Biochemist: The target is a VRR-NUC domain-containing protein from a Spirochaetales bacterium.

Target sequence: MEQKQRNLFQSSSNSASSDNPSGFNPMRWDCEKRGCFNIKRRPKIEEFAGCFPGQISFGDVDGIVEINGKGLMLEWKTSNGKLPMGQRIMYERLSKSGLMTIIVIVGNAETMECSEFAFFHLGRFHGFKKGDLSKIKEVIKAWVKKTKPG

Starting minibinder: SEPREALRAARRSPRFRRRFIEQAGDDGQAQFDALFALVDSDDADDDDLLFIAGILAVYGDDVFDELIDVLRESGFDEVAQAFIDFVDDVRS

Modelled complex:
């Protein structure tokens, strides 16, 4: 397990395997030539699927931080039109206690141009609203202020 | 709490609600209802209510200014100033 990632939960929601019928995976190509020489060090989380009932398995997380026992989870989307109902229910449940907040950002991950965001807090979905990177940073900073200890 | 009562007053203001929905767009009523449901939640504390004020400022300066005007008109001058101070701190 790489020491560099203990505070950043690195995940790719870029389901690269889903967009190539020939089985070619560009993420594995890039990892092989640059940072992905460690493909043998990346865990195959599908090995844990049998530990869960039904079709439940580990999901990906685009980012997560923790401050004073409270978490902010990032879900990155390239399109604002689809937040699958299962994902919405999961984020509502994860946020219900107030210990986890989820921010959903719609944008281009390569350029960081953002167009919309939404969030989940205290079990409620607060629909997509227009917002650029600067506005999204304001939301994150406001979240940070509410994490301070009593 | 006084911040909770202040936000309830804003929720009841037709002028504020209209301004919010104009800025929020197609799902504006649903977004208003979801955000202000936090105000009534027993699990929300005063820091969550400050967070709501910060989110309202992100919707737009016009929305936040209308919030402040309604709070002052409703007798919540100290809460209005606390929300202004919070948003200024976030933006500093």
């Amino acid at each position: 397990m790489e020491q560099k990632q203990r505070n950043l939960f690195q995940s790719s929601s870029n389901s690269a395997s889903s967009d190539n019928p020939s089985g070619f995976n560009p993420m594995r190509w890039d990892c092989e030539k640059r940072g992905c020489f460690n493909i043998k060090r990346r865990p195959k989380i599908e090995e844990f699927a049998g530990c869960f009932p039904g079709q439940i398995s580990f999901g990906d997380v685009d980012g997560i931080v923790e401050i004073n026992g409270k978490g902010l989870m990032l879900e990155w989307k390239t399109s604002n039109g689809k937040l699958p109902m299962g994902q919405r229910i999961m984020y509502e449940r994860l946020s219900k206690s107030g210990l986890m907040t989820i921010i959903v950002i719609v944008g281009n991950a390569e350029t960081m141009e953002c167009s919309e965001f939404a969030f989940f807090h205290l079990g409620r979905f607060h629909g997509f609203k227009k917002g650029d990177l600067s506005k999204i940073k304001e939301v994150i900073k406001a979240w940070v202020k509410k994490t301070k200890p009593g | 709490s006084e911040p909770r009562e202040a936000l309830r007053a804003a929720r009841r203001s037709p002028r504020f609600r209209r301004r919010f929905i104009e800025q929020a767009g197609d799902d504006g009523q649903a977004q208003f209802d979801a955000l202000f449901a936090l105000v009534d939640s027993d699990d929300a504390d005063d820091d969550d209510l400050l967070f709501i004020a910060g989110i309202l400022a992100v919707y737009g300066d016009d929305v936040f200014d209308e919030l402040i005007d309604v709070l002052r008109e409703s007798g919540f001058d100290e809460v209005a100033q606390a929300f202004i101070d919070f948003v200024d701190d976030v933006r500093s």

Structural biologist: All structures and changes in binding here are computer predictions, not laboratory measurements.

Biochemist: The first step makes two swaps in the binder, A34H and I55M. What happens?

Structural biologist: The pair scores far below the starting design, which remains our baseline, the best design so far. Beforehand, binder Ala34 in helix 3 only grazes the target's Arg124, Phe125 and His126, while Ile55 in helix 4 rests against the target's Phe119 and Val139. Afterward, the binder cannot be placed reliably. Histidine may crowd the target loop, or flexible methionine may fit the hydrophobic surface poorly, but the effects cannot be separated.

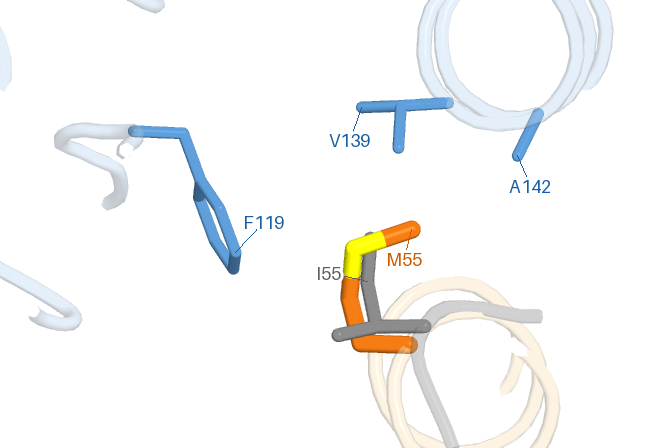
The I55M swap beside target Phe119, Val139 and Ala142, with the old side chain in gray, the new one in orange and target residues in blue. These views use one predicted model apiece and draw its polar contacts as dashes; the description keeps to bonds found in a majority of the models.

Biochemist: What about R91H, in helix 6?

Structural biologist: Predicted affinity is lower, so arginine stays. Binder Arg91 lies against target Glu138 and forms a salt bridge with it. Histidine keeps the contact but loses the bridge. It is shorter and mostly uncharged at neutral pH, which probably makes it a poorer partner for the carboxylate.

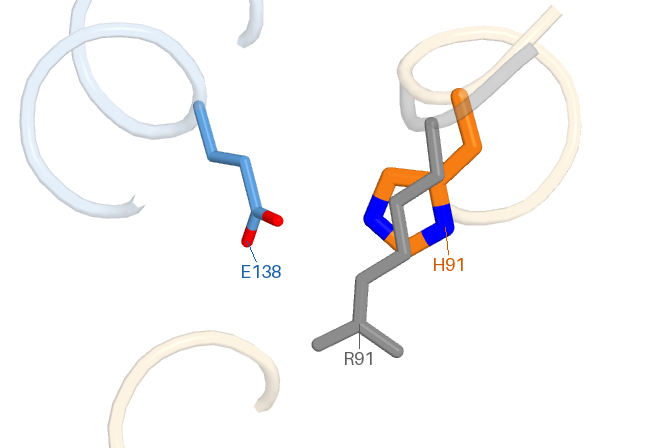
The R91H swap beside target Glu138.

Biochemist: How does G54H fare, in helix 4?

Structural biologist: It scores about level with the baseline and is not kept. Binder Gly54 has no consistent contact with the target. His54 hydrogen-bonds to target Glu138 and leans on both that residue and Ala142, while binder Phe51 picks up target Val139. These added contacts do not explain the flat result.

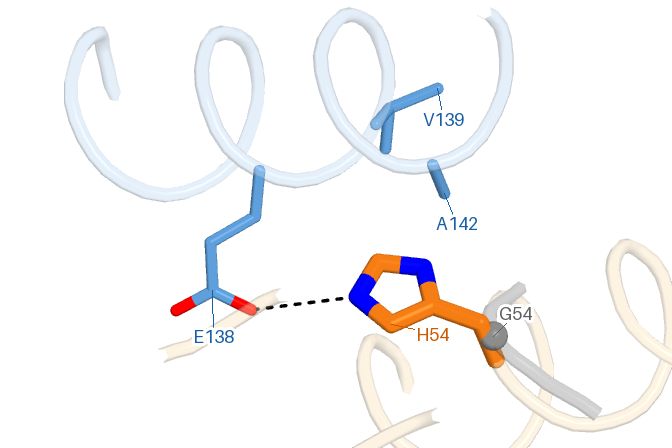
The G54H swap with target Glu138, Val139 and Ala142.

Biochemist: And D47S together with G54H?

Structural biologist: That combination comes out ahead in the prediction and becomes the baseline. In helix 4, binder Asp47 simply rests against target Lys146, whereas Ser47 also hydrogen-bonds to its backbone. Binder His54 again bonds to target Glu138, and touches Val139 and Ala142; binder Phe51 again gains target Val139. Since G54H alone changes little, D47S appears to make the difference, though it may need His54 alongside it. A small hydroxyl group can plausibly approach the backbone more comfortably than a carboxylate.

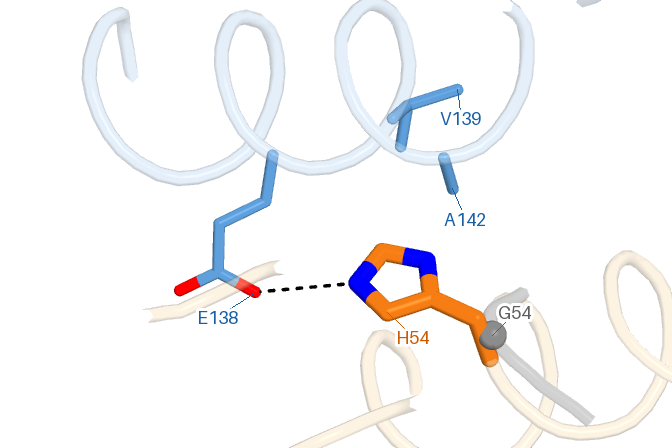
The G54H swap, shown with target Glu138, Val139 and Ala142.

Biochemist: What does S47E do at that same binder position?

Structural biologist: It is computed to be unfavorable, and Ser47 stays. Glutamate reaches the target's Lys146 and Pro149 but gives up the backbone hydrogen bond. Neither acidic residue tried here makes that bond or a salt bridge, which suggests that a nearby lysine is not reason enough to add a negative charge.

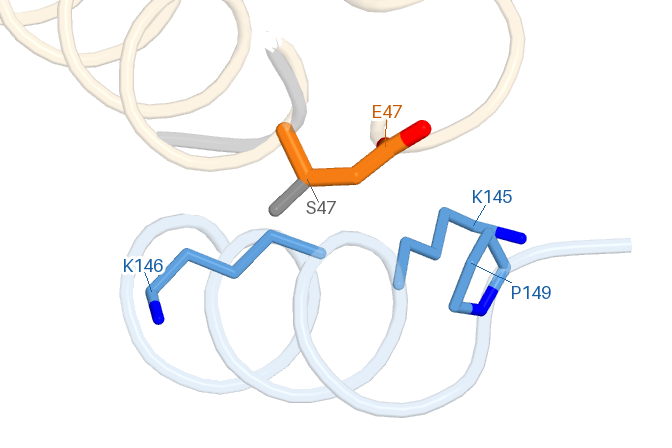
The S47E swap near target Lys145, Lys146 and Pro149.

Biochemist: How about L35P, in helix 3?

Structural biologist: It falls far behind in the prediction and is dropped. Both leucine and proline touch target His126. Elsewhere the contacts shift: binder Leu38 gains target Arg124, binder Asp48 gains target Leu122, and binder Phe51 trades target Val139 for His121. Proline lacks the amide hydrogen used in helical hydrogen bonding, so a distorted helix 3 is a likely cause.

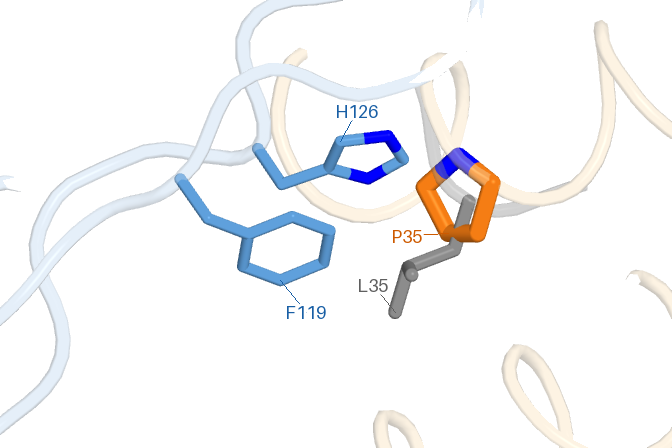
The L35P swap with target Phe119 and His126.

Biochemist: What comes of I55L?

Structural biologist: Predicted affinity is essentially unchanged, and the baseline keeps Ile55. Leucine sits against the same target residues, Phe119 and Val139. This hydrophobic patch seems to accept either branching pattern in a nonpolar side chain of this size.

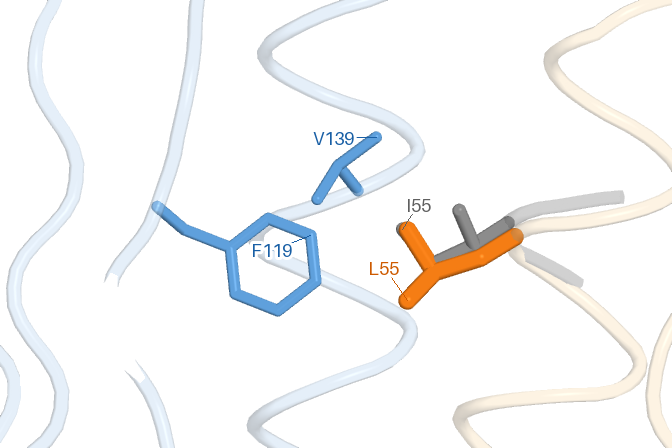
The I55L swap beside target Phe119 and Val139.

Biochemist: And A37L, in helix 3?

Structural biologist: The prediction is about even, so Ala37 stays. Either side chain contacts target Arg124, and in the variant binder Ile55 also reaches target Lys129. The larger leucine finds no new partner of its own, which may be why its bulk adds nothing.

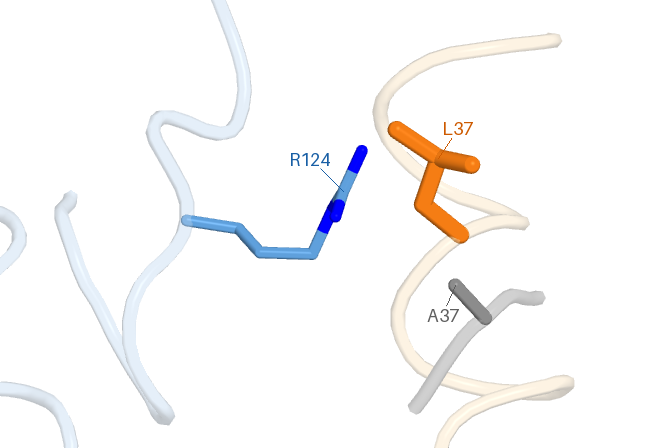
The A37L swap beside target Arg124.

Biochemist: Where does H54N land?

Structural biologist: It scores above the baseline and is carried forward. Binder Asn54 keeps the hydrogen bond to target Glu138 and the contact with Ala142, but lacks histidine's close packing against Glu138 and Val139. Meanwhile, binder Val58 gains contact with target Glu138, and binder Phe86 with target Lys146. The compact amide may supply the polar interaction while letting its neighbors settle closer than the ring allows.

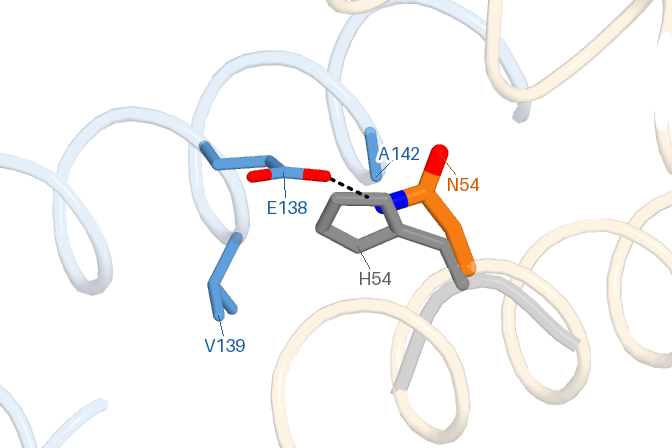
The H54N swap with target Glu138, Val139 and Ala142.

Biochemist: What is the effect of L38M, in helix 3?

Structural biologist: Predicted affinity is higher, and Met38 joins the baseline. Binder Leu38 touches the target loop at His121, Leu122 and His126. Methionine keeps those contacts and extends to Phe119 and Arg124. Binder Ser41 and Asp48 also pick up target Leu122, and binder Ser47 regains its hydrogen bond to the target's Lys146 backbone, which is not steady in the preceding baseline. A longer, unbranched side chain probably follows the contour of this loop more closely.

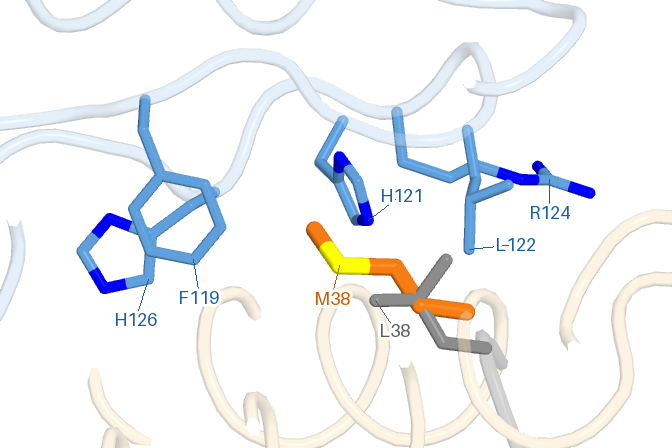
The L38M swap among target Phe119, His121, Leu122, Arg124 and His126.

Biochemist: This step pairs F86W with R91H, both in helix 6. How does it do?

Structural biologist: It scores far below the baseline, and neither swap is kept. Binder Phe86 lies against target Ala142, Lys145 and Lys146; tryptophan retains the lysines but loses Ala142. Binder His91 touches target Glu138 without arginine's salt bridge. Farther away, binder Met38, Ser41 and Phe51 lose target Arg124, Leu122 and Val139, respectively. The bigger ring might shift the binder, but R91H is already computed to be unfavorable alone, so tryptophan's share is unclear.

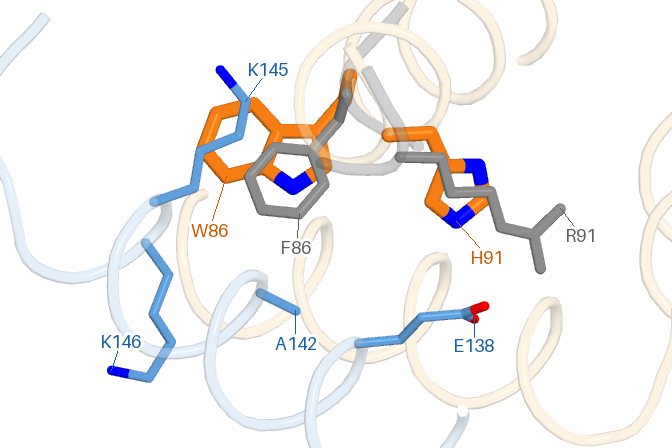
The F86W and R91H swaps with target Glu138, Ala142, Lys145 and Lys146.

Biochemist: What about S74N, in helix 5?

Structural biologist: It is computed to be neutral, and Ser74 stays. Neither serine nor asparagine makes lasting contact with the target, so exchanging these small polar residues presumably leaves the interface alone.

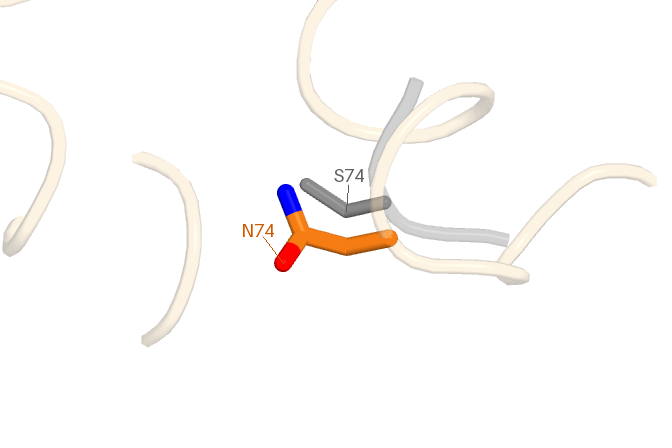
The S74N swap, with no target residue close enough to be drawn.

Biochemist: How does R91H do by itself on the current baseline?

Structural biologist: Predicted affinity is much lower, so Arg91 remains. Here binder His91 touches target Glu138 and even hydrogen-bonds to it, but the salt bridge is gone, as is the bond from binder Asn54 to that glutamate. A hydrogen bond apparently cannot replace arginine's charge and reach. This also shows that R91H can produce a large predicted drop without F86W.

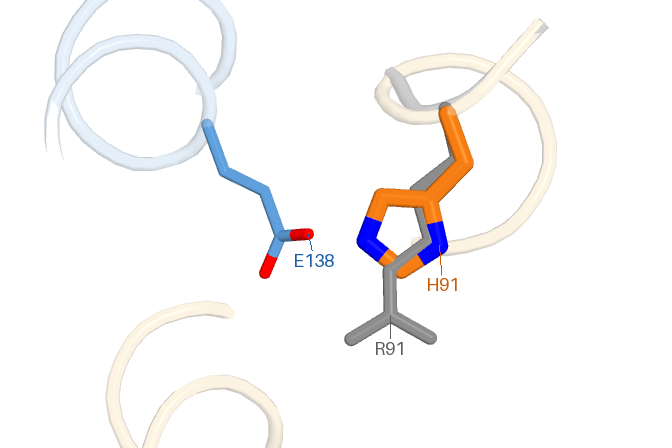
The R91H swap, shown with target Glu138.

Biochemist: And A9R, in helix 1?

Structural biologist: It roughly ties with the baseline, which keeps Ala9. Neither side chain engages the target consistently, so the added charge seems to have no partner across the interface.

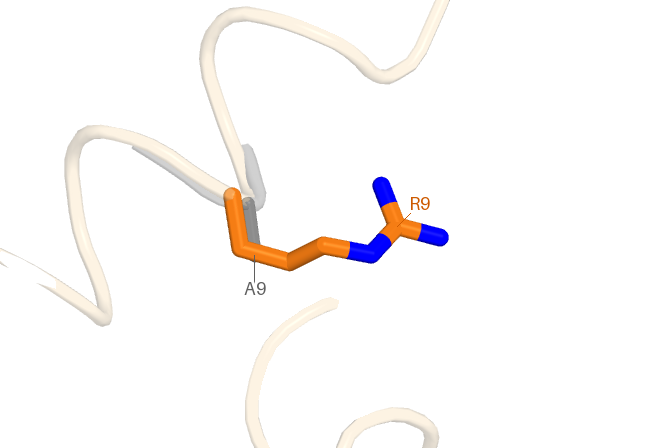
The A9R swap, with no target residue near enough to show.

Biochemist: What happens with F51L and V87F together?

Structural biologist: They come out far behind in the prediction, and both are dropped. Binder Phe51 in helix 4 nestles among target Phe119, His121, Val139, Ala142, Trp143 and Lys146, while binder Val87 in helix 6 has no regular target contact. The variant has no dependable bound arrangement. Leucine may underfill the aromatic ring's space, or Phe87 may disturb the binder's own packing; neither swap is tested alone.

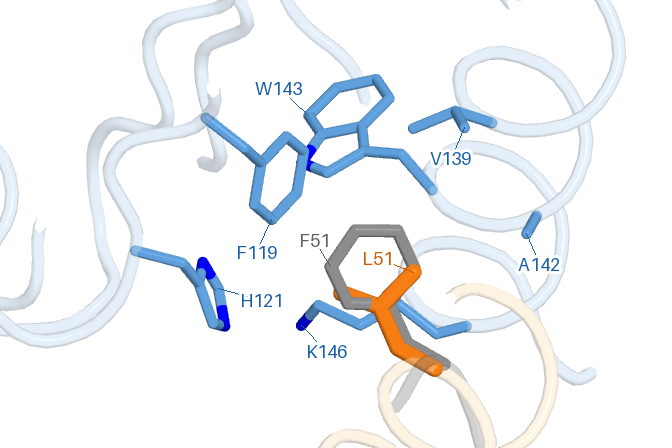
The F51L swap among target Phe119, His121, Val139, Ala142, Trp143 and Lys146.

Biochemist: How does I55R fare?

Structural biologist: It is computed to be strongly unfavorable, so Ile55 stays. Isoleucine covers target Phe119 and Val139, whereas with arginine the prediction finds no convincing way to seat the binder. Given that leucine is tolerated, the likely problem is forcing a long, charged side chain onto a nonpolar patch.

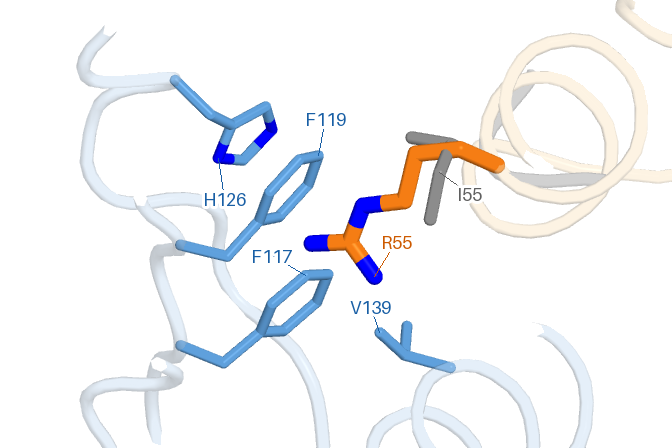
The I55R variant laid onto the earlier design's pose, with target Phe117, Phe119, His126 and Val139.

Biochemist: Which design is best overall?

Structural biologist: The one carrying L38M, D47S and G54N, the last reached by way of histidine. It scores far above the start, and its interface is predicted with confidence.

Final sequence: SEPREALRAARRSPRFRRRFIEQAGDDGQAQFDALFAMVDSDDADDSDLLFIANILAVYGDDVFDELIDVLRESGFDEVAQAFIDFVDDVRS

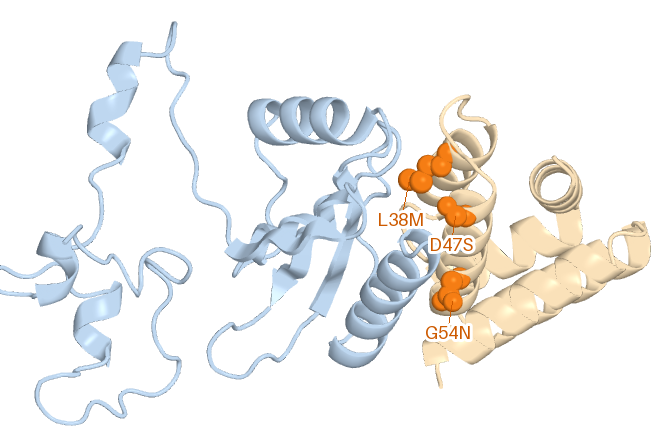
The whole final complex, with the target in pale blue, the binder in pale orange and side chains that differ from the start as orange spheres.

Biochemist: So what does this target want from a binder?

Structural biologist: The predictions favor a hydrophobic center on binder helix 4, where Phe51, Ile55 and Val58 together cover the target's Phe117, Phe119, Val139, Ala142 and Trp143. Leucine serves about equally at binder position 55, while the case for an aromatic ring at 51 rests on its contacts and a paired swap. On helix 3, flexible Met38 is preferred to leucine against the target loop from His121 to His126.

Around that center, they favor specific polar partners: binder Arg91 for a salt bridge and compact Asn54 for a hydrogen bond to target Glu138, and small Ser47 for the target's Lys146 backbone. Binder Phe86 lies against target Ala142, Lys145 and Lys146, and binder Asp48 and Asp89 form salt bridges with target Lys146 and Lys145, respectively, though no step isolates their contributions.

Within the binder, the predictions argue against arginine at 55, proline at 35, histidine at 91 and acidic residues at 47. They show no gain from extra bulk at 37 or from the swaps away from the interface at 9 and 74.